The target is a nucleotidyltransferase domain-containing protein from Deinococci.

Target sequence: MFNLERASEQAREHRVKRLELFGSAARGTPNPGDYDFLVEFEPLPPLEHGRMYLGLLDALEKLCDAKVDLLERTAIQNPYFLSAIEADRKVLYAA

Starting nanobody, numbered sequentially along the chain: QVQLVESGGSLVQPGGSLRLSCAASGRTYGIFHVGWFRQAPGKEREFVAAIDWIDGSTNYADSAKGRFTLSRDNTKNTVYLQMNSLKPDDTAVYYCAASQGGGYGELEFEYGYWGQGTQVTVSS

Predicted starting complex, target first:
């Protein structure tokens, strides 16, 4: 689909290993106020990691024309949060 | 989005101690780093300390090493900066900051969320 192809292109350009959508946008809620993404980058040196994160965030906000929460999978330690979003998660890109 | 509120700034004598708090609210599940920066009048904002939310490791600016201790409350979204042996040169507005992305954790551009700041004044 058009939006999926654009998101995948941005993921490739920003050294992403896996990108998923979750939350209300993933559930198909009309006109969601926010978009929630879960990202895992390929292994990167710290400075490049920070630059890829910020670049991807900017690109996704432009693509969605909305506020984006871009969460790194490795930073999420709460198993109840992960369980709560499991049914909603949709893979947009996997390298 | 993440909201950060600092507290604990006050006037203290040289050699004194002070504990700053930073309370995070909103979408806090994806925090990668929480850091403290400070800005004295007429100077650039500078790094003080940061904690990596993934492995709990801390990193300190040279000016803070041995005097400041950064910790977090695992049951609350709160980070503490314990400042000991305070000097007049520590006088500044102290800002809490959070990132949701990786990086070194000491570079200002890595942080997308900032508190309002809390004033620390060290004078005799």
């Amino acid at each position: 689909m058009f939006n999926l192809e654009r998101a995948s292109e941005q993921a490739r350009e920003h050294r992403v290993k896996r990108l998923e959508l979750f939350g209300s946008a993933a559930r198909g809620t009309p006109n969601p106020g926010d978009y929630d993404f879960l990202v895992e980058f390929e292994p990167l040196p710290p400075l490049e990691h920070g630059r890829m994160y910020l670049g991807l965030l900017d690109a996704l906000e432009k693509l969605c024309d909305a506020k984006v929460d871009l969460l790194e999978r490795t930073a999420i330690q709460n198993p109840y949060f992960l369980s709560a979003i499991e049914a909603d998660r949709k893979v947009l890109y996997a390298a | 989005q993440v909201q950060l509120v600092e507290s604990g700034g006050s006037l203290v004598q040289p050699g004194g101690s002070l504990r700053l708090s930073c309370a995070a609210s909103g979408r806090t599940y994806g925090i990668f780093h929480v850091g403290w920066f400070r800005q004295a009048p007429g100077k650039e904002r500078e790094f003080v300390a940061a904690i990596d939310w993934i492995d709990g490791s801390t990193n300190y600016a040279d000016s803070a090493k041995g005097r400041f201790t950064l910790s977090r409350d695992n049951t609350k979204n709160t980070v503490y900066l314990q400042m000991n042996s305070l000097k007049p040169d520590d006088t500044a507005v102290y800002y809490c900051a959070a990132s949701q992305g990786g990086g070194y954790g000491e570079l200002e551009f890595e942080y997308g969320y900032w508190g309002q700041g809390t004033q620390v004044t060290v004078s005799s």

All structures and binding effects here are computed, and only experiments could confirm them.

## Trial 1: all three CDRs

The binder's Tyr29 rests on the target's Phe81, and Ile54 on Thr74 and Ala75. Gln100 skims Tyr53 and the Asp69–Glu72 strand, while Glu110 has no steady partner. Does mutating Tyr29 to Arg, Ile54 to Phe, Gln100 to Ala and Glu110 to Arg damage binding?

It does; predicted binding suffers, and the starting design remains the baseline. The variant has no reliable placement on the target, so contacts cannot explain the loss.

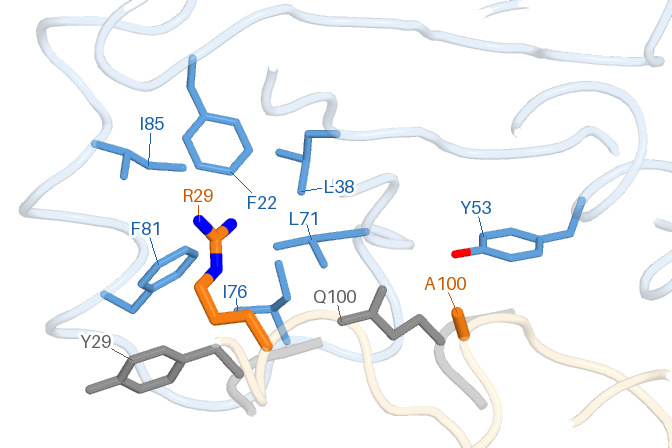
Tyr29 to Arg and Gln100 to Ala, overlaid on the baseline pose near the target's Tyr53, Leu71 and Phe81 (old side chains gray, new orange, target blue). The close-ups each come from a single predicted structure, whose polar contacts are dashed; the text follows the consensus of the predictions, so the two can differ.

## Trial 2: CDR2 and CDR3

Ile54 contacts the target's Thr74 and Ala75, and Tyr104 its Pro46 and Leu47. Gly101 grazes Tyr53 and Glu72, and Gly103 grazes Pro46, His49 and Gly50. Do Ile54 to Val, Gly101 to Tyr, Gly103 to Gln and Tyr104 to Asp improve, impair or maintain binding?

They likely impair it, and are dropped. The modelled pose is uncertain, and no mutation can be singled out.

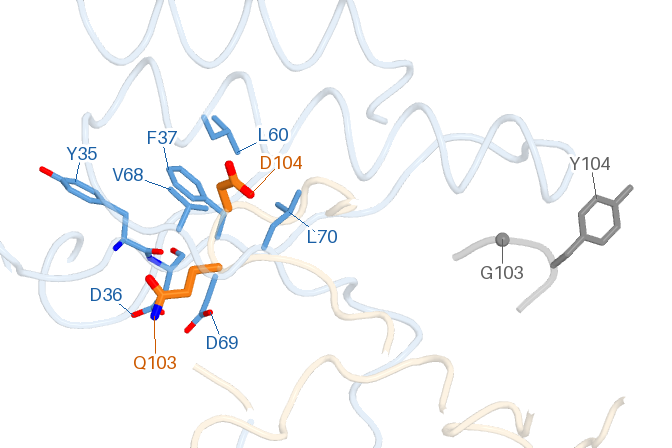
Gly103 to Gln and Tyr104 to Asp, overlaid on the baseline pose, with the target's Asp36, Phe37 and Asp69.

## Trial 3: position 29

Tyr29 lies against the target's Phe81. Does Tyr29 to Asn reduce affinity?

No, predicted affinity is about the same, and the baseline keeps Tyr. Asn still meets Phe81, suggesting that this contact needs no aromatic partner.

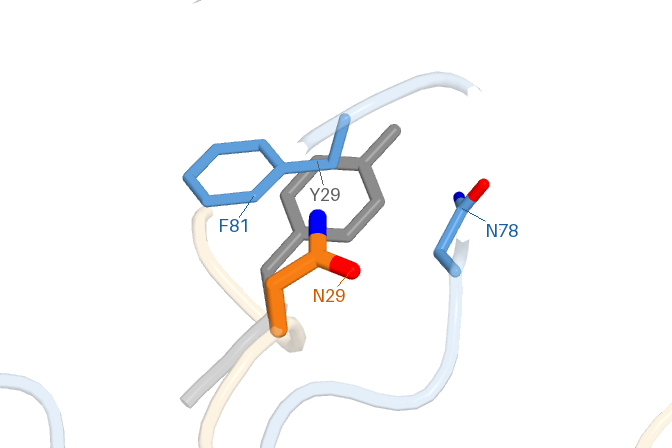
Tyr29 to Asn beside the target's Asn78 and Phe81.

## Trial 4: position 104

Tyr104 covers the target's helical Pro46 and Leu47. Does Tyr104 to Ser damage binding?

It doesn't; predicted binding improves greatly, and this becomes the baseline. Ser only brushes those residues, so added contact is not the explanation. A small polar side chain may let CDR3 settle more comfortably against the helix.

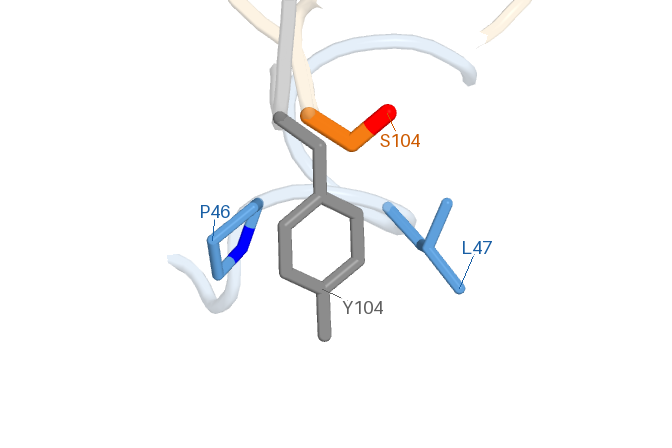
Tyr104 to Ser beside the target's Pro46 and Leu47.

## Trial 5: Ser104

Ser104 lightly touches the target's Pro46 and Leu47. Does Ser104 to Ile improve, impair or maintain binding?

It likely impairs it, so Ser stays. Ile presses against both residues, as Tyr did. Although this patch is nonpolar, covering it with a bulky side chain seems to cost more than it returns.

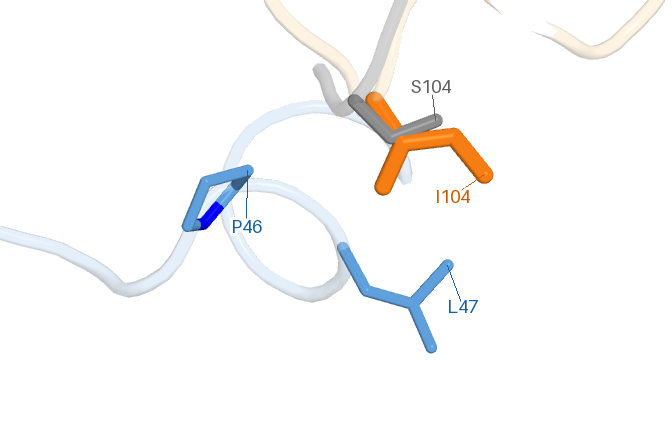
Ser104 to Ile beside the target's Pro46 and Leu47.

## Trial 6: CDR1 and CDR3

Tyr29 meets the target's Phe81 and Phe109 its Leu54, while Ser104 brushes Pro46 and Leu47, and Tyr113 brushes Asp69. Do Tyr29 to Ile, Ser104 to Ala, Phe109 to Pro and Tyr113 to Leu reduce affinity?

Yes, predicted affinity falls sharply, and the baseline stands. Ile29 and Pro109 keep their partners, Ala104 grazes only Pro46, and Leu113 has no steady contact. The binder even gains backbone hydrogen bonds from Gln100 to Glu72 and Gly102 to His49, and Glu110 reaches Leu54. Proline may distort CDR3, but the contacts leave the loss unexplained.

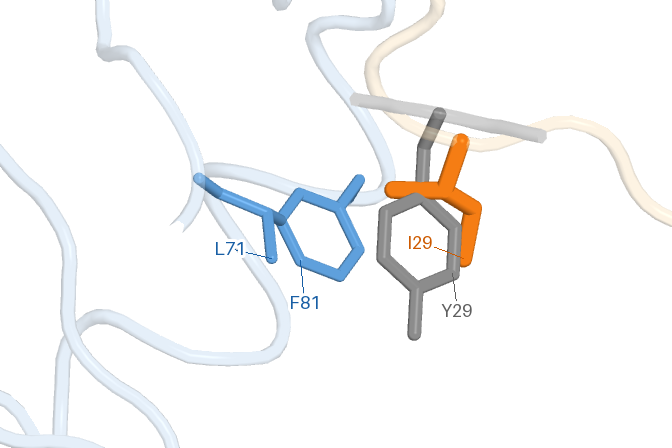
Tyr29 to Ile near the target's Leu71 and Phe81.

## Trial 7: position 54

In the current baseline, CDR2's Ile54 rests on the target's Ala75. Does Ile54 to Val damage binding?

It doesn't; predicted binding improves, and Val joins the baseline. It touches both Thr74 and Ala75, perhaps because the shorter branched side chain nestles closer. This also suggests that trial 2's loss came from its CDR3 mutations.

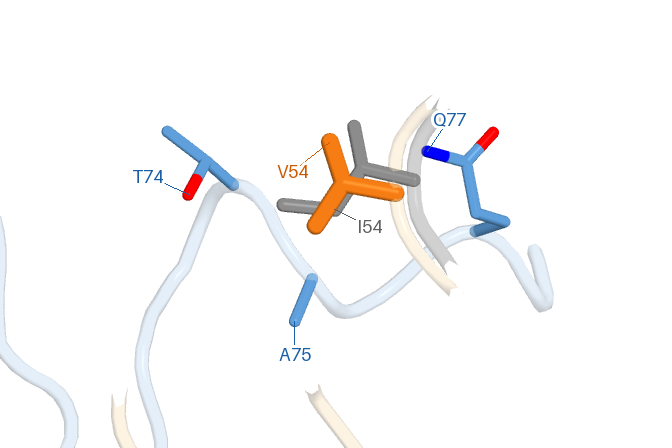
Ile54 to Val beside the target's Thr74, Ala75 and Gln77.

## Trial 8: along CDR3

Gly101 skirts the target's Tyr53 and Glu72, and Gly103 its Pro46, His49 and Gly50. Leu107 grazes Leu47, and Tyr113 grazes Asp69. Do Gly101 to Pro, Gly103 to Tyr, Leu107 to Phe and Tyr113 to Ala improve, impair or maintain binding?

They likely impair it severely, and none is kept. No dependable pose emerges. Replacing the glycines could deprive the loop of room or flexibility, though this group cannot establish that.

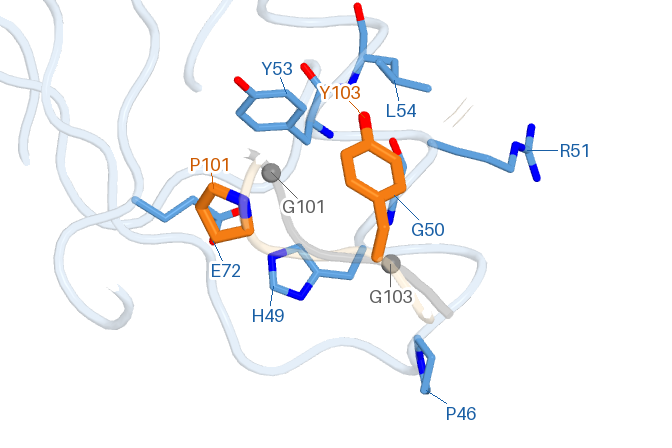
Gly101 to Pro and Gly103 to Tyr, overlaid on the baseline pose near the target's His49, Gly50 and Tyr53.

## Trial 9: aromatic residues

Phe32 sits against the target's His49, Glu72 and Ala75. Tyr29 meets Phe81, Phe109 meets Leu54, and Tyr113 skims Asp69. Do Tyr29 to Ile, Phe32 to Gln, Phe109 to Leu and Tyr113 to Ser reduce affinity?

Yes, the predicted drop is large, so the baseline holds. Ile29 adds Ile76, Leu109 retains Leu54, and Ser113 has no lasting contact. Gln32 hydrogen-bonds to Glu72 but leaves His49, while Val54 loses Thr74. The new bond may be poor compensation for a ring, although the mutations are not separated.

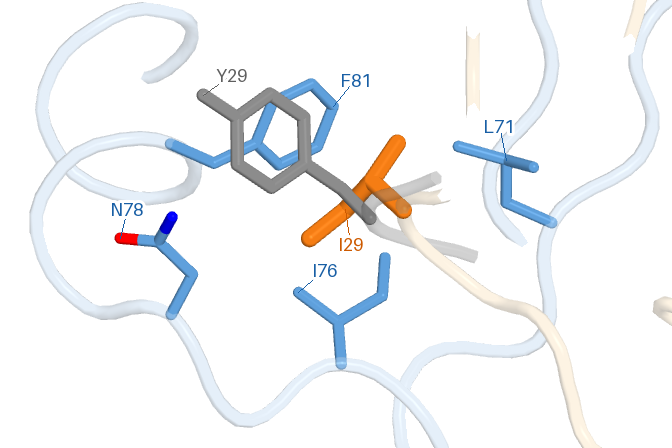
Tyr29 to Ile near the target's Ile76 and Phe81.

## Trial 10: across the loops

Tyr29 contacts the target's Phe81 and Gln100 its Leu71, while Asp52 and Glu108 lack steady partners. Do Tyr29 to Asn, Asp52 to Asn, Gln100 to Arg and Glu108 to Asp damage binding?

They don't; predicted binding improves, and all four enter the baseline. Asn29 keeps Phe81, and Asn52 and Asp108 remain unengaged. Arg100 lies along Tyr53 and Leu71 and forms a salt bridge with Asp69. Its long stem and positive tip plausibly suit this partly nonpolar, partly acidic site, but the gain belongs to the group.

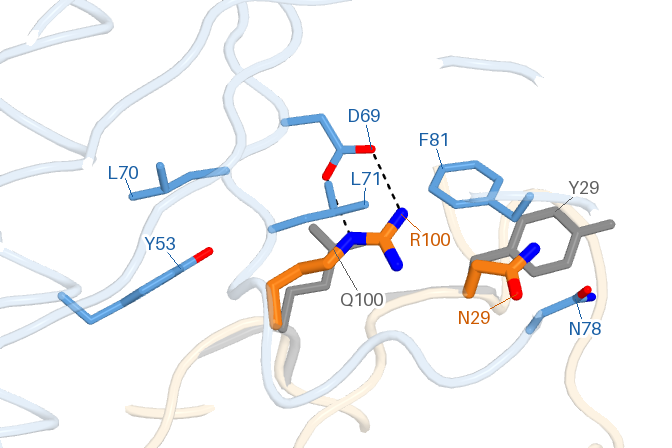
Gln100 to Arg and Tyr29 to Asn with the target's Tyr53, Asp69, Leu71 and Phe81.

## Trial 11: CDR1 and the glycines

Asn29 touches the target's Phe81, and Phe32 its His49, Glu72 and Ala75. Gly102's backbone hydrogen-bonds to Glu72, and Gly103 grazes Pro46, His49 and Gly50. Do Asn29 to Ser, Phe32 to Tyr, Gly102 to Ser and Gly103 to Asn improve, impair or maintain binding?

They likely impair it greatly, and are discarded. The binder cannot be placed with confidence, leaving the cause open.

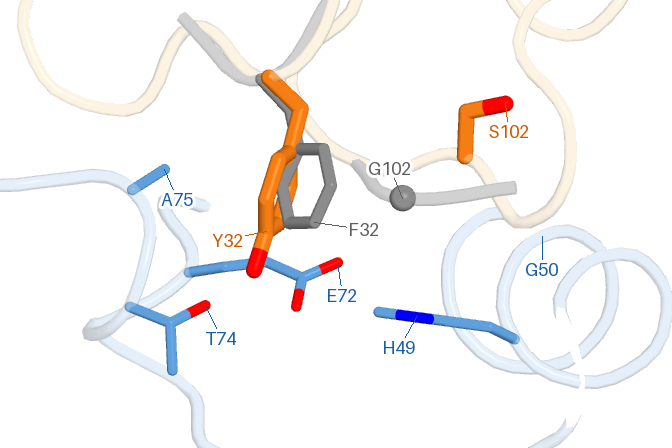
Phe32 to Tyr and Gly102 to Ser, overlaid on the baseline pose near the target's His49, Glu72 and Ala75.

## Trial 12: positions 103 to 113

Gly103 lightly touches the target's Pro46, His49 and Gly50, Ser104 its Pro46 and Leu47, Leu107 its Leu47, and Tyr113 its Asp69. Do Gly103 to Ser, Ser104 to Thr, Leu107 to Phe and Tyr113 to Phe reduce affinity?

Yes, predicted affinity declines, and the baseline is unchanged. Ser103 hydrogen-bonds to Pro46's backbone, and Gly102 gains a backbone bond with Gly50. Thr104 leans on Leu47, Phe107 only grazes it, and Phe113 loses Asp69. Extra bulk beside the helix may outweigh the new bonds.

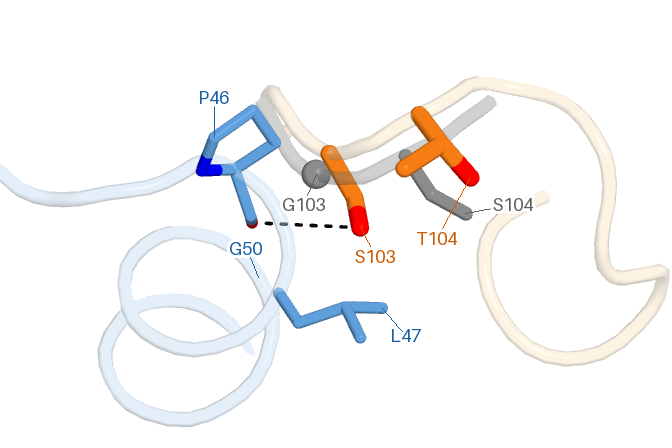
Gly103 to Ser and Ser104 to Thr beside the target's Pro46, Leu47 and Gly50.

## Trial 13: Ile31 and CDR3

Ile31 skims the target's Ala75, and Phe109 rests on Leu54. Gly102 bonds to Glu72, and Gly103 brushes Pro46, His49 and Gly50. Do Ile31 to Val, Gly102 to Pro, Gly103 to Leu and Phe109 to Arg damage binding?

They do; predicted binding suffers heavily, so none carries forward. Val31 still skims Ala75, and Arg109 scarcely reaches Leu54. Pro102, lacking a backbone NH, loses the hydrogen bond and presses on His49, Tyr53 and Glu72, while Leu103 meets Gly50 and Leu54. Arg27 gains Phe81 and Tyr113 bonds to Asp69, but Phe32 loses His49 and Val54 loses Thr74, suggesting a displaced binder.

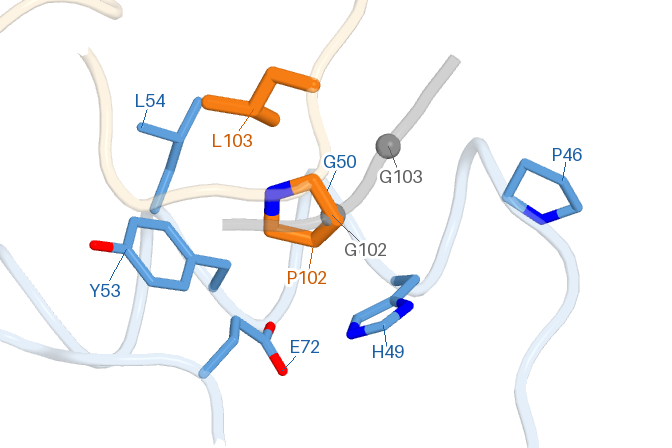
Gly102 to Pro and Gly103 to Leu near the target's His49, Gly50, Leu54 and Glu72.

## Trial 14: position 101

Gly101 just reaches the target's Tyr53 and Glu72. Does Gly101 to Leu improve, impair or maintain binding?

It likely impairs it sharply, so Gly stays. Leu contacts the target's Gly50, Tyr53 and Leu54, but the binder's Phe32 loses His49. A side chain here probably props the loop away from the helix.

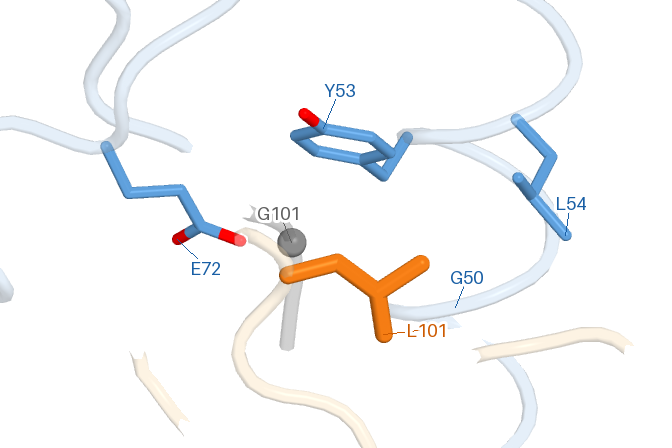
Gly101 to Leu beside the target's Gly50, Tyr53 and Leu54.

## Trial 15: position 103

Gly103 grazes the target's Pro46, His49 and Gly50. Does Gly103 to Ala reduce affinity?

Yes, predicted affinity drops steeply, and Gly is retained. Ala still skims Pro46 and Gly50, and the binder's Asn29 gains a hydrogen bond to Asn78, which hardly explains the loss. Every replacement tried here appears in a weaker variant, so the loop may need glycine's small size or backbone freedom.

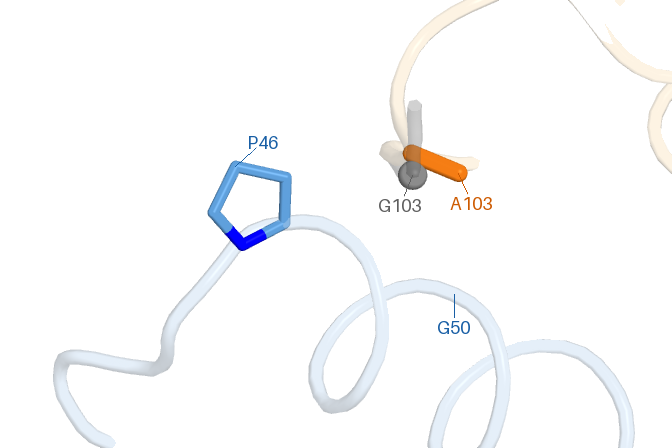
Gly103 to Ala beside the target's Pro46 and Gly50.

## Trial 16: position 100

Arg100 lies along the target's Tyr53 and Leu71 and pairs with Asp69. Does Arg100 to Glu damage binding?

It does; predicted binding suffers greatly, and Arg stays. No trustworthy pose results, but reversing the charge would presumably turn attraction to Asp69 into repulsion.

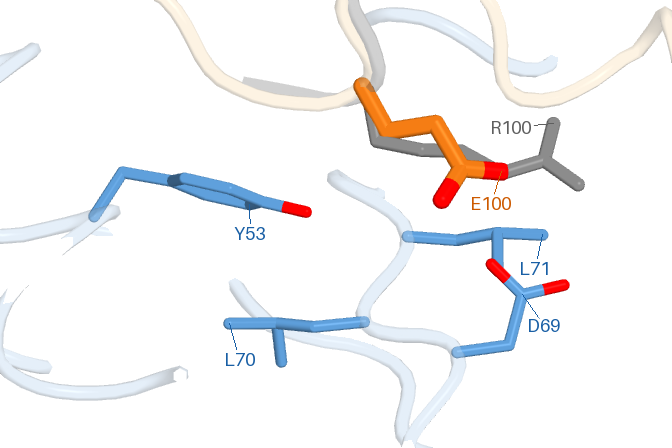
Arg100 to Glu, overlaid on the baseline pose near the target's Tyr53, Asp69 and Leu71.

## Trial 17: position 32

Phe32 spans the target's His49, Glu72 and Ala75. Does Phe32 to Pro improve, impair or maintain binding?

It likely impairs it severely, so Phe remains. Pro reaches only Ala75, and Val54 loses Thr74. Arg100 gives up Asp69 and Leu71 for hydrogen bonds with Tyr53 and Val68, while Arg27 leans on Asp69. Losing the ring, or constraining the backbone, seems to unsettle all three loops.

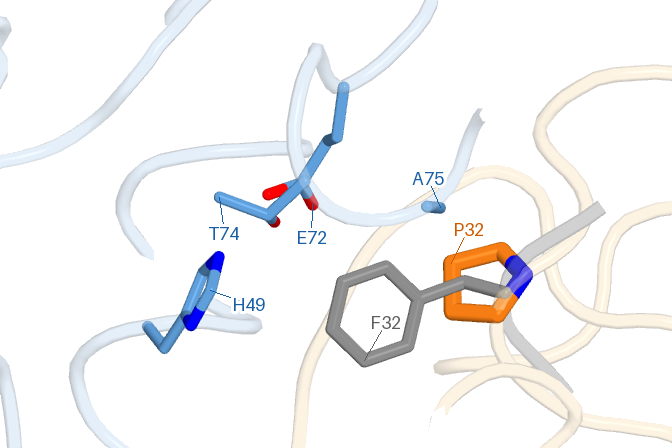
Phe32 to Pro near the target's His49, Glu72 and Ala75.

## Trial 18: position 107

Leu107 brushes the target's Leu47. Does Leu107 to Phe reduce affinity?

No, predicted affinity stays about level, and the baseline keeps Leu. Phe makes the same glancing contact, suggesting a peripheral position with room to spare.

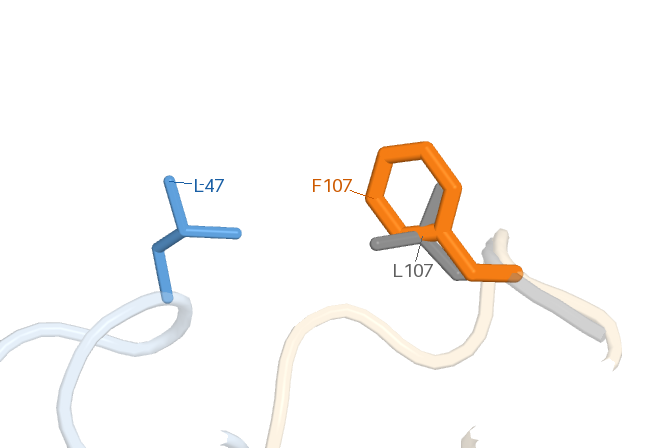
Leu107 to Phe beside the target's Leu47.

## What this target favors

The best design comes from trial 10 and is predicted to bind far better than the start, with a confidently modelled interface. It carries Tyr29 to Asn, Asp52 to Asn, Ile54 to Val, Gln100 to Arg, Tyr104 to Ser and Glu108 to Asp.

Final sequence: QVQLVESGGSLVQPGGSLRLSCAASGRTNGIFHVGWFRQAPGKEREFVAAINWVDGSTNYADSAKGRFTLSRDNTKNTVYLQMNSLKPDDTAVYYCAASRGGGSGELDFEYGYWGQGTQVTVSS

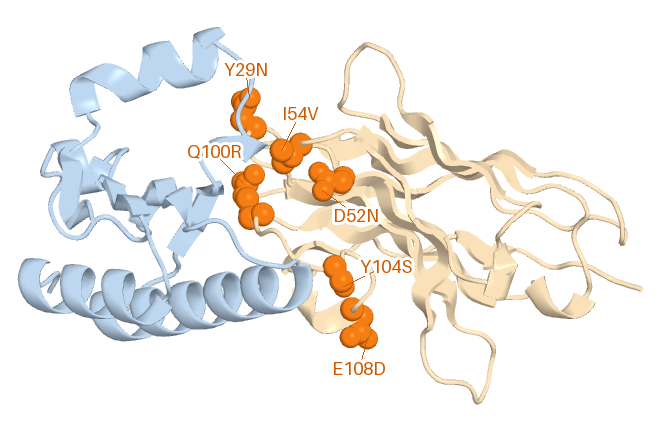
The final complex, with the target pale blue, the binder pale orange and the mutated side chains as orange spheres.

The predictions favor positive charge facing the target's acidic strand residues. The binder's Arg100 pairs with Asp69 while lying on Tyr53 and Leu71, and Arg27, never mutated, pairs with Asp36 and Asp69 and touches Phe22.

They also favor Phe32 against the target's His49, Glu72 and Ala75, and a compact Val54 on Thr74 and Ala75. Phe109 covers Leu54, though it is only ever changed in groups. Position 29 accepts Tyr or Asn against Phe81, and position 107 accepts Leu or Phe.

Beside the target's Pro46–Leu54 helix, the models prefer little bulk: glycines at binder positions 101 to 103, with Gly102's backbone bonded to Glu72, followed by a small Ser104. They disfavor side chains at 101 or 103, large hydrophobic residues at 104, negative charge at 100 and proline at 32, even when such mutations create new contacts.